The target was an ABM domain-containing protein from Actinomycetes.

Target sequence: MVMSMHWAEATPEQYDTVRDAVRWEEIPAAGGQMHVAWFDAQGLHVTDVWESQQAFETFFAERLAPAIQKAGITGAPDTSFHPLHRRHIAPDVSGAA

Starting nanobody, numbered sequentially along the chain: EVQLLESGGGEVQPGGSLRLSCAASGFSILFAHLSWYRQAPGKQREWVSTISYDGRTEYAESVKGRFTISRDNAKNTLYLQMSSLRAEDTAVYYCAAGSMFTPSSYRRPPEAYKYWGQGTLVTVKP

Backbone model:
Amino acid sequence: MVMSMHWAEATPEQYDTVRDAVRWEEIPAAGGQMHVAWFDAQGLHVTDVWESQQAFETFFAERLAPAIQKAGITGAPDTSFHPLHRRHIAPDVSGAA
Amino acid sequence: EVQLLESGGGEVQPGGSLRLSCAASGFSILFAHLSWYRQAPGKQREWVSTISYDGRTEYAESVKGRFTISRDNAKNTLYLQMSSLRAEDTAVYYCAAGSMFTPSSYRRPPEAYKYWGQGTLVTVKP
């Protein structure tokens, strides 16, 4: 399952606050496989790969949303889910960048 | 641990009022769709009301004009203000929370909700 998410009002500082609070790199989300985040003039963009939409929804409700609220993000994200066709990761790519 | 905890049930005279509360813990209601259901003895669980994460409300026809659903995101709490209560309102009332990712057309069936409270009894005296 590929997830696309866009937060129009999230800043790099708010993203970092949520990452530090949730610690998803140290305490992995059940079913989480890939996370890519980037910023442009339209805010925060996220592309994830999850084992299932339910796995993401559980992580979002139980770990992310409390931290997002605490960081002061009040706008709801634009989100879509798509079936995974193929995932490939270059052999030398590992860990957080 | 995720929990929804209802309170405020009790006995009331016909025409009376009660306010039910549902306190959530272990998750944030900020992006949840929240509903009240009720179940009278020997009957199936019945949808009562929904409040969406963006504040839009819907009500079952049997309770329109008498019940008001509301939410307080800062207190992580859902409410149901009940007025003009009738004997047929006697039931166990349940709160339920579902994902903002559930389409609005599927928010009345109980299968749309992942988290459920234990229930609080409301008795409207004969």

All structures and binding effects described here were predicted by a model, and experiments might show something different.

## Round 1: position 31

The first mutation, p.Phe31Trp, enlarged a ring in the binder's CDR1 that lay against target residues Trp7, Phe60, Ile68 and Ala76. It was predicted to improve binding, and the variant became the parent, the design on which further mutations were made. Tryptophan kept those contacts and also reached the target's Ala65, Gly75 and Pro77, although binder Met100 lost touch with target Phe60. In this setting, the broader ring probably covered more of a largely nonpolar patch.

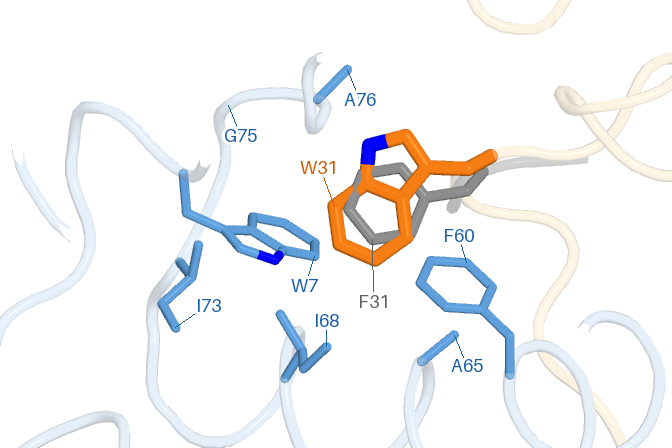
The p.Phe31Trp site, with the old side chain in gray, the new one in orange, and target residues including Trp7, Phe60 and Ile68 in blue. Throughout, dashed lines are the polar contacts of just the one model drawn; the text goes by what most predictions agree on, which may be fewer bonds.

## Round 2: position 101

In CDR3, p.Phe101Lys replaced a residue that touched target Met5, Phe56, Glu57, Phe60, Thr79 and Phe81 and made a backbone hydrogen bond to Gln53. The calculation strongly disfavored it. No reliable binding arrangement emerged, plausibly because a charged, flexible chain was a poor substitute for a ring among mostly hydrophobic neighbors.

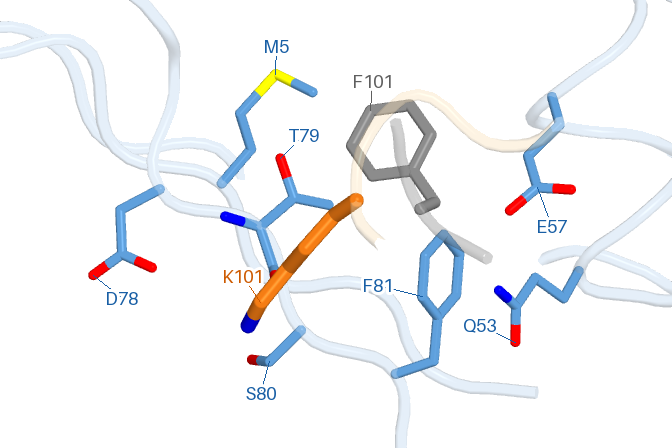
The p.Phe101Lys site with target Met5, Glu57, Thr79 and Phe81.

## Round 3: positions 28 and 101

The pair p.Ser28Phe + p.Phe101Pro changed the same ring along with a CDR1 serine. That serine touched target Ala65 and Pro66, hydrogen-bonded to Gln69, and shared a backbone-to-backbone hydrogen bond with Ala61. The mutations were predicted to destabilize the complex greatly, and the binder could not be placed with confidence. Phenylalanine lacks serine's hydroxyl, while proline removes the aromatic surface and constrains the backbone, so either could have been responsible.

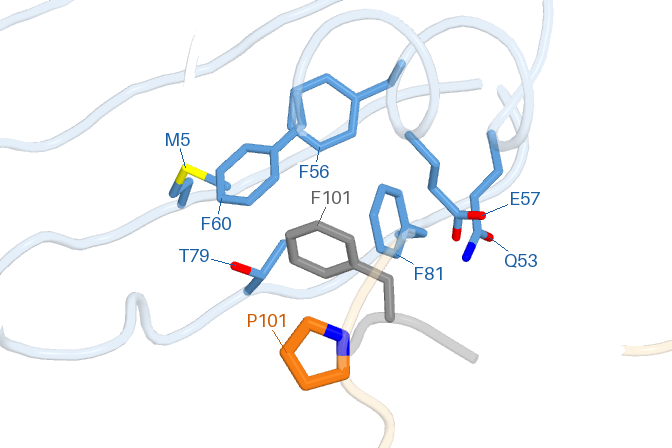
The p.Phe101Pro mutation laid onto the parent's pose, with target Phe56, Phe60 and Phe81.

## Round 4: positions 30 and 114

With p.Leu30Thr + p.Lys114Leu, a CDR1 leucine resting on target Gln69 was changed together with a CDR3 lysine that touched and hydrogen-bonded to target Thr58. The modelled interface improved, and both mutations were carried forward.

Thr30 stayed against Gln69 and added a hydrogen bond to it, while Leu114 settled against target Glu57. Elsewhere, binder Trp31 gained a hydrogen bond to the target's Gly75 backbone, binder Thr102 gained one to Glu57, and binder Tyr115 packed against target Glu62. A hydroxyl may have suited the glutamine's amide better than a hydrocarbon did, but neither mutation was tested alone.

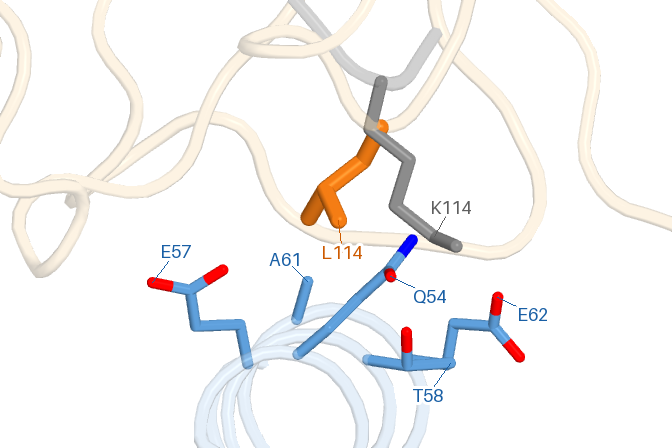
The p.Lys114Leu site with target Gln54, Glu57 and Thr58.

## Round 5: positions 27 and 101

Next, p.Phe27Ile + p.Phe101Arg replaced a CDR1 ring lying on target Ala61 and Glu62, and the CDR3 ring beside target Phe56, Phe60 and Phe81. This was predicted to impair binding severely and gave no dependable pose. Placing arginine's charge among aromatic residues was a likely cause, though the change at position 27 may have contributed.

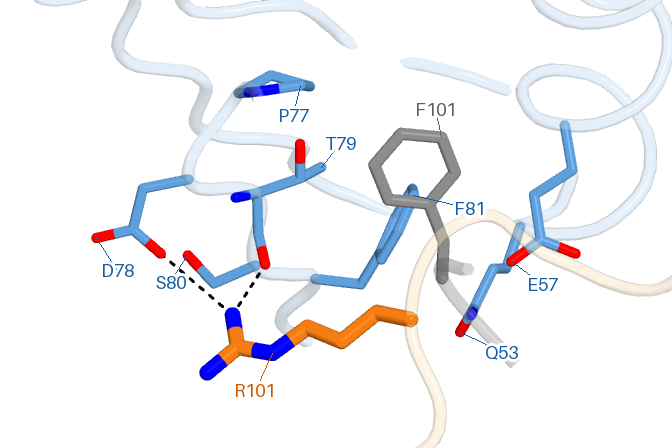
The p.Phe101Arg site with target Glu57, Pro77, Thr79 and Phe81.

## Round 6: positions 27 and 115

The mutations p.Phe27Asp + p.Tyr115Asp altered binder rings that both leaned on target Glu62, with Tyr115 of CDR3 also hydrogen-bonding to it. The modelled interface deteriorated sharply, leaving no trustworthy contacts to inspect. The aspartates would have brought negative charge close to the glutamate, so repulsion may have compounded the loss of packing.

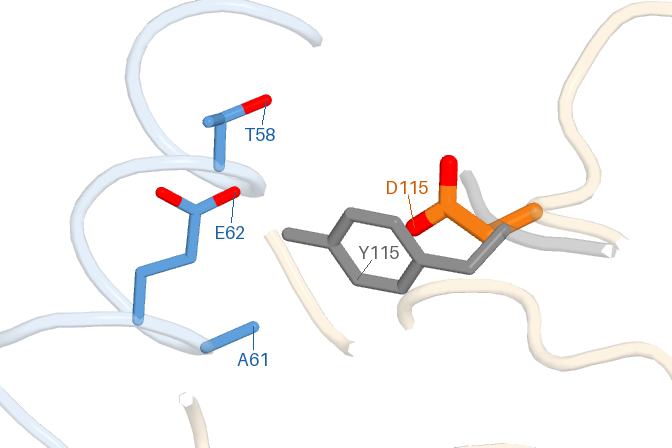
The p.Tyr115Asp mutation laid onto the parent's pose, with target Thr58, Ala61 and Glu62.

## Round 7: positions 30 and 31

In p.Thr30Leu + p.Trp31Met, the threonine bonded to target Gln69 reverted to leucine. Methionine replaced the tryptophan that spanned target Trp7, Phe60, Ala65, Ile68, Gln69 and Ala76 and bonded to the Gly75 backbone. The pair was predicted to diminish binding.

Leu30 touched Gln69 without a hydrogen bond, and Met31 reached only Trp7 and Phe60. Binder Ser28 and Phe101 lost their respective bonds to target Gln69 and Gln53, although binder Met100 gained contact with Phe60 and Ala76. Thinner packing and lost hydrogen bonds probably both mattered.

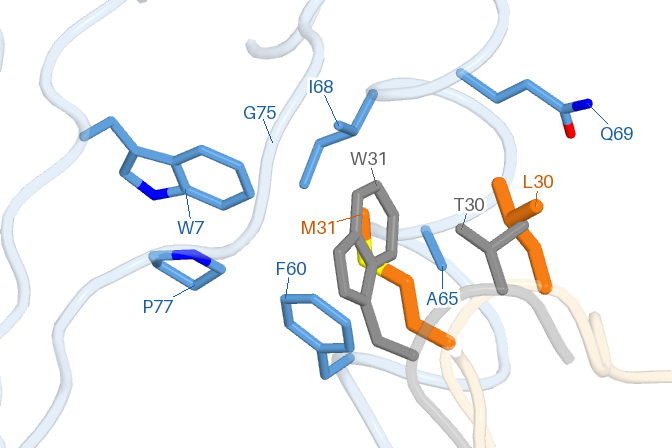
The p.Thr30Leu + p.Trp31Met sites with target Trp7, Phe60 and Gln69.

## Round 8: positions 53 and 114

The combination p.Tyr53Leu + p.Leu114Phe changed a CDR2 tyrosine touching target Ala76 and the CDR3 leucine touching target Glu57. It was heavily disfavored by the calculation. The binder's placement became uncertain, and the modest contacts of the old residues did not explain so large an effect.

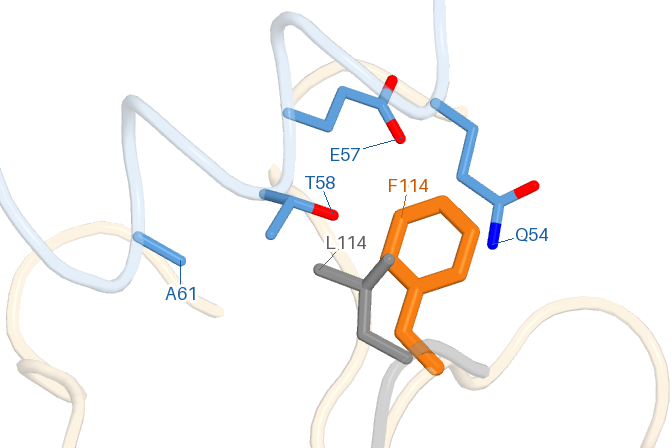
The p.Leu114Phe site with target Gln54, Glu57, Thr58 and Ala61.

## Round 9: positions 27 and 31

Within CDR1, p.Phe27Glu + p.Trp31His replaced the ring on target Ala61 and Glu62 and the ring on the patch around target Trp7 and Phe60. These mutations were predicted to destabilize the complex severely, and no convincing pose was found. A new acid beside Glu62 could have been repelled, while the smaller, more polar histidine may have covered the nonpolar patch poorly.

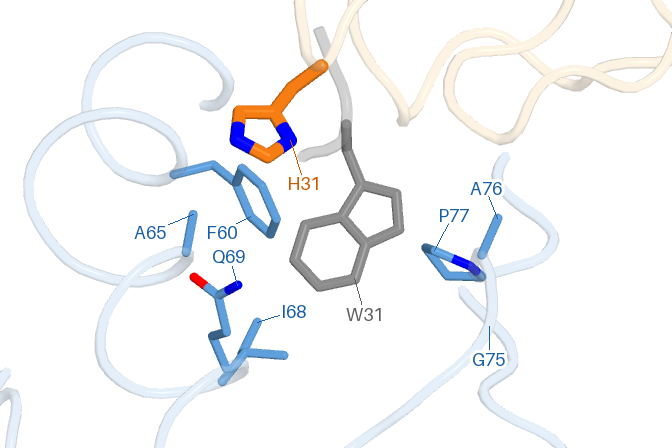
The p.Trp31His site with target Phe60, Ala65, Ile68 and Gly75.

## Round 10: positions 27 and 28

The adjacent mutations p.Phe27Asp + p.Ser28Met affected residues running along the target's helical surface, at Ala61, Glu62, Ala65, Pro66 and Gln69. They were predicted to diminish binding greatly, with the binding geometry left unresolved. Aspartate again may have clashed electrostatically with Glu62, and methionine had no hydroxyl to offer Gln69.

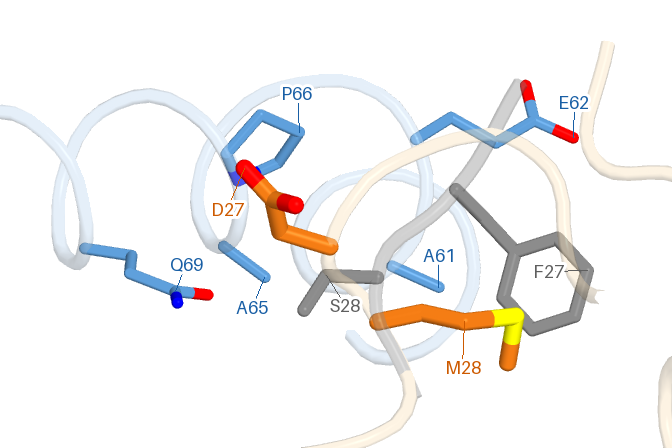
The p.Phe27Asp + p.Ser28Met sites with target Ala61, Glu62, Pro66 and Gln69.

## Round 11: position 115

On its own, p.Tyr115Arg exchanged the tyrosine that packed against and hydrogen-bonded to target Glu62 for a positively charged residue. The calculation disfavored the change. Arginine stayed against Glu62 and formed a salt bridge with it, and binder Leu114 reached target Gln54, but binder Thr102 lost its bond to target Glu57. The salt bridge may not have repaid the cost of desolvating and ordering a long, charged side chain.

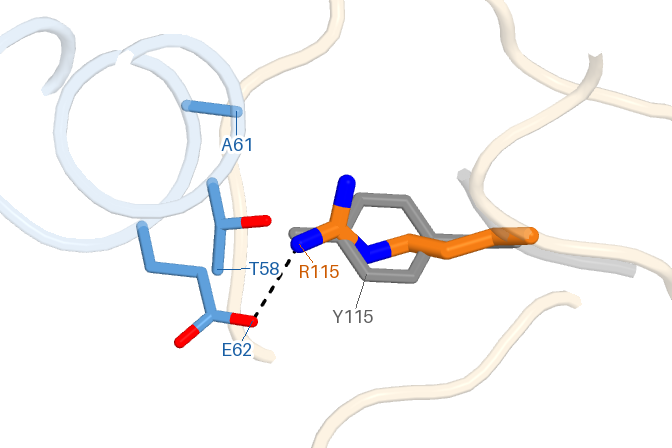
The p.Tyr115Arg site with target Thr58, Ala61 and Glu62.

## Round 12: positions 26 and 101

In p.Gly26Glu + p.Phe101Arg, a CDR1 glycine that only grazed target Glu62 changed alongside the ring nestled among target Met5, Phe56, Phe60 and Phe81. The modelled interface deteriorated drastically, and no pose could be trusted. This fitted a hydrophobic site unsuited to charge at position 101, although another acid near Glu62 could also have hurt.

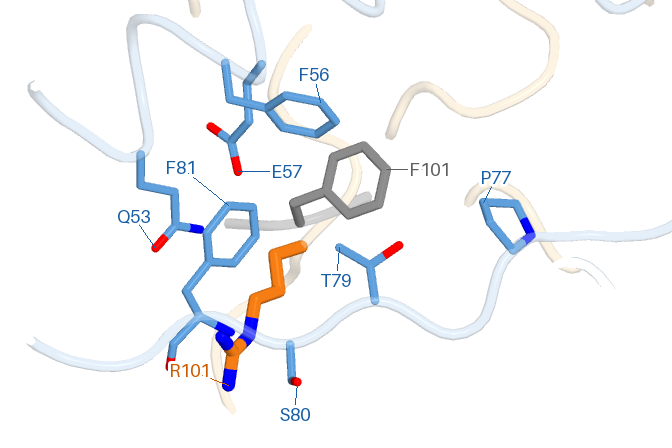
The p.Phe101Arg site with target Gln53, Phe56, Thr79 and Phe81.

## Round 13: position 31

The reversion p.Trp31Phe restored the starting residue in place of the tryptophan, which covered the patch around target Trp7 and bonded to the Gly75 backbone. Predicted binding was essentially unchanged, and the parent kept tryptophan. Phenylalanine touched target Trp7, Phe60, Ala65, Ala76 and Pro77 without that hydrogen bond. Aromatic packing therefore seemed to matter more than the bond, and tryptophan's advantage in round 1 may have depended on the surrounding sequence.

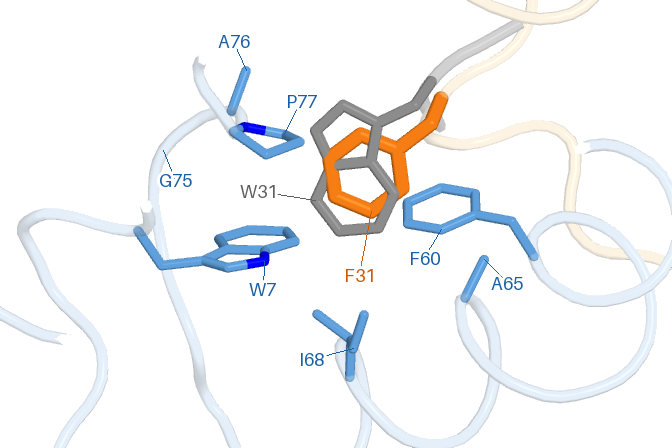
The p.Trp31Phe site with target Trp7, Phe60, Ala76 and Pro77.

## Round 14: position 101

The mutation p.Phe101Tyr added a hydroxyl to the ring contacting target Met5, Phe56, Glu57, Phe60, Pro77, Thr79 and Phe81. It was predicted to impair binding. Tyrosine lost contact with Met5, Phe60 and Pro77, as well as the backbone bond to target Gln53, and binder Thr102 no longer bonded to Glu57. The site apparently could not accommodate a polar tip without shifting the ring.

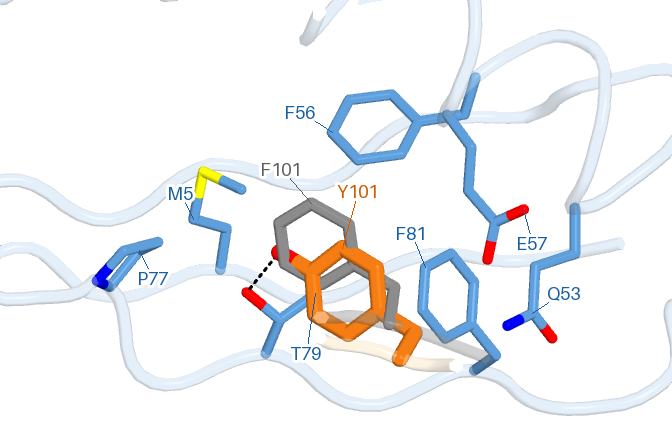
The p.Phe101Tyr site with target Met5, Phe56, Thr79 and Phe81.

## Round 15: positions 101 and 102

With p.Phe101Thr + p.Thr102His, the same ring was replaced together with its CDR3 neighbor, which hydrogen-bonded to target Glu57. The pair was predicted to destabilize the complex. Thr101 merely brushed target Gln53 and Thr79, and His102 scarcely reached Thr79. Binder Met100 and Leu114 picked up target Phe60 and Gln54, respectively, but this presumably could not make up for the missing ring and hydrogen bond.

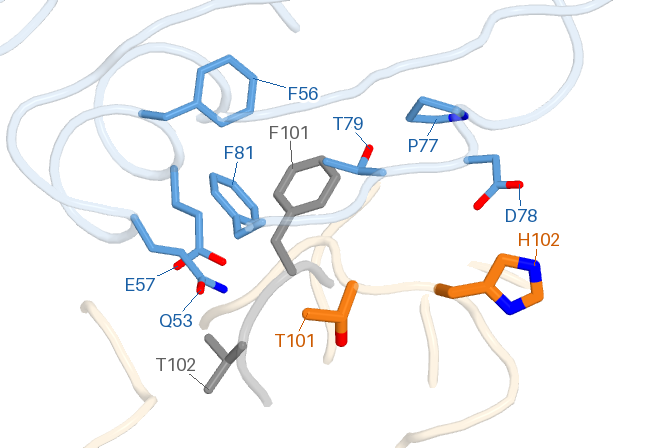
The p.Phe101Thr + p.Thr102His sites with target Gln53, Glu57 and Thr79.

## Round 16: positions 31 and 32

Back in CDR1, p.Trp31Tyr + p.Ala32Met changed the tryptophan lying on target Trp7, Phe60 and their neighbors, plus an alanine with no consistent target contact. Together they were predicted to boost binding substantially, and this variant became the parent.

Tyr31 packed against target Trp7, Phe60, Ala65, Ile68 and Pro77 and preserved a hydrogen bond to the Gly75 backbone. Met32 reached target Ala61, and binder Leu114 gained target Gln54. Tyrosine probably supplied both an aromatic face and a hydrogen-bond donor while methionine extended the nonpolar contact, though their contributions could not be separated.

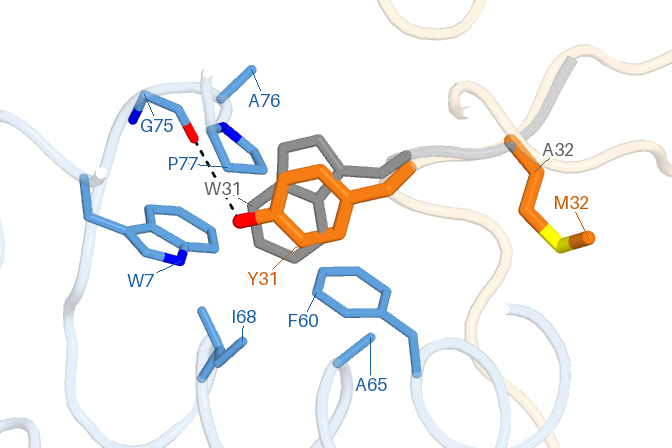
The p.Trp31Tyr + p.Ala32Met sites with target Trp7, Phe60, Ile68 and Gly75.

## Round 17: position 101

The mutation p.Phe101Lys recurred in the new parent, where the ring still sat among target Met5, Phe56, Phe60 and Phe81. Once more, the calculation strongly disfavored it. Lysine retained only Phe81, and binder Tyr31 and Thr102 lost their hydrogen bonds to the target. Binder Ser99 traded packing for a hydrogen bond at target Glu57, and binder Met100 reached Phe60, but these adjustments apparently could not replace the aromatic contacts.

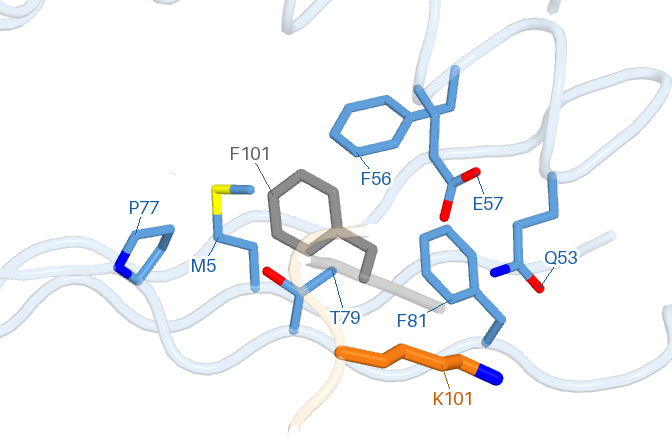
The p.Phe101Lys site with target Met5, Phe56, Pro77 and Phe81.

## Round 18: positions 31 and 99

The pair p.Tyr31Trp + p.Ser99Val replaced the tyrosine bonded to target Gly75 and a CDR3 serine resting against target Glu57. The modelled interface deteriorated markedly. Trp31 resumed its earlier contacts, including the Gly75 bond, and Val99 still touched Glu57, but binder Phe101 and Thr102 lost their bonds to target Gln53 and Glu57. Branched valine may have displaced CDR3, or tryptophan may have fitted less well beside binder Met32.

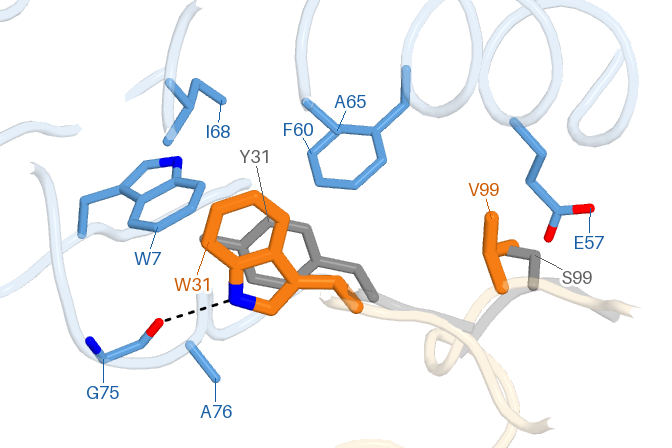
The p.Tyr31Trp + p.Ser99Val sites with target Trp7, Glu57, Phe60 and Gly75.

## The resulting design and its lessons

The best design came from round 16. It carried p.Leu30Thr + p.Phe31Tyr + p.Ala32Met + p.Lys114Leu, had a confidently modelled interface, and was predicted to bind far better than the starting nanobody.

Its sequence: EVQLLESGGGEVQPGGSLRLSCAASGFSITYMHLSWYRQAPGKQREWVSTISYDGRTEYAESVKGRFTISRDNAKNTLYLQMSSLRAEDTAVYYCAAGSMFTPSSYRRPPEAYLYWGQGTLVTVKP

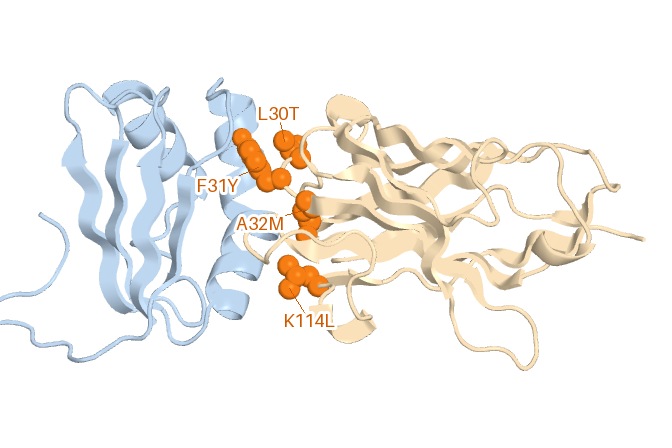
The whole final complex, with the target in pale blue, the binder in pale orange, and side chains that differ from the start as orange spheres.

The predictions favored a binder anchored by aromatic residues at positions 101 and 31. At 101, phenylalanine against target Met5, Phe56, Phe60 and Phe81 outperformed every variant tried, even tyrosine. Position 31, facing target Trp7, Phe60 and Ile68, accepted phenylalanine or tryptophan and fared best as tyrosine paired with Met32.

Around these anchors, the favored binder offered the small hydroxyl-bearing Ser28 and Thr30 to target Gln69, the rings of Phe27 and Tyr115 to target Glu62, and the uncharged Ser99, Thr102 and Leu114 to target Glu57. The calculations argued against charge or added polarity at position 101, and against trading Tyr115 for an arginine salt bridge. On the weaker evidence of paired mutations, they also disfavored acids near target Glu62, bulky residues at binder position 28, and methionine or histidine at position 31.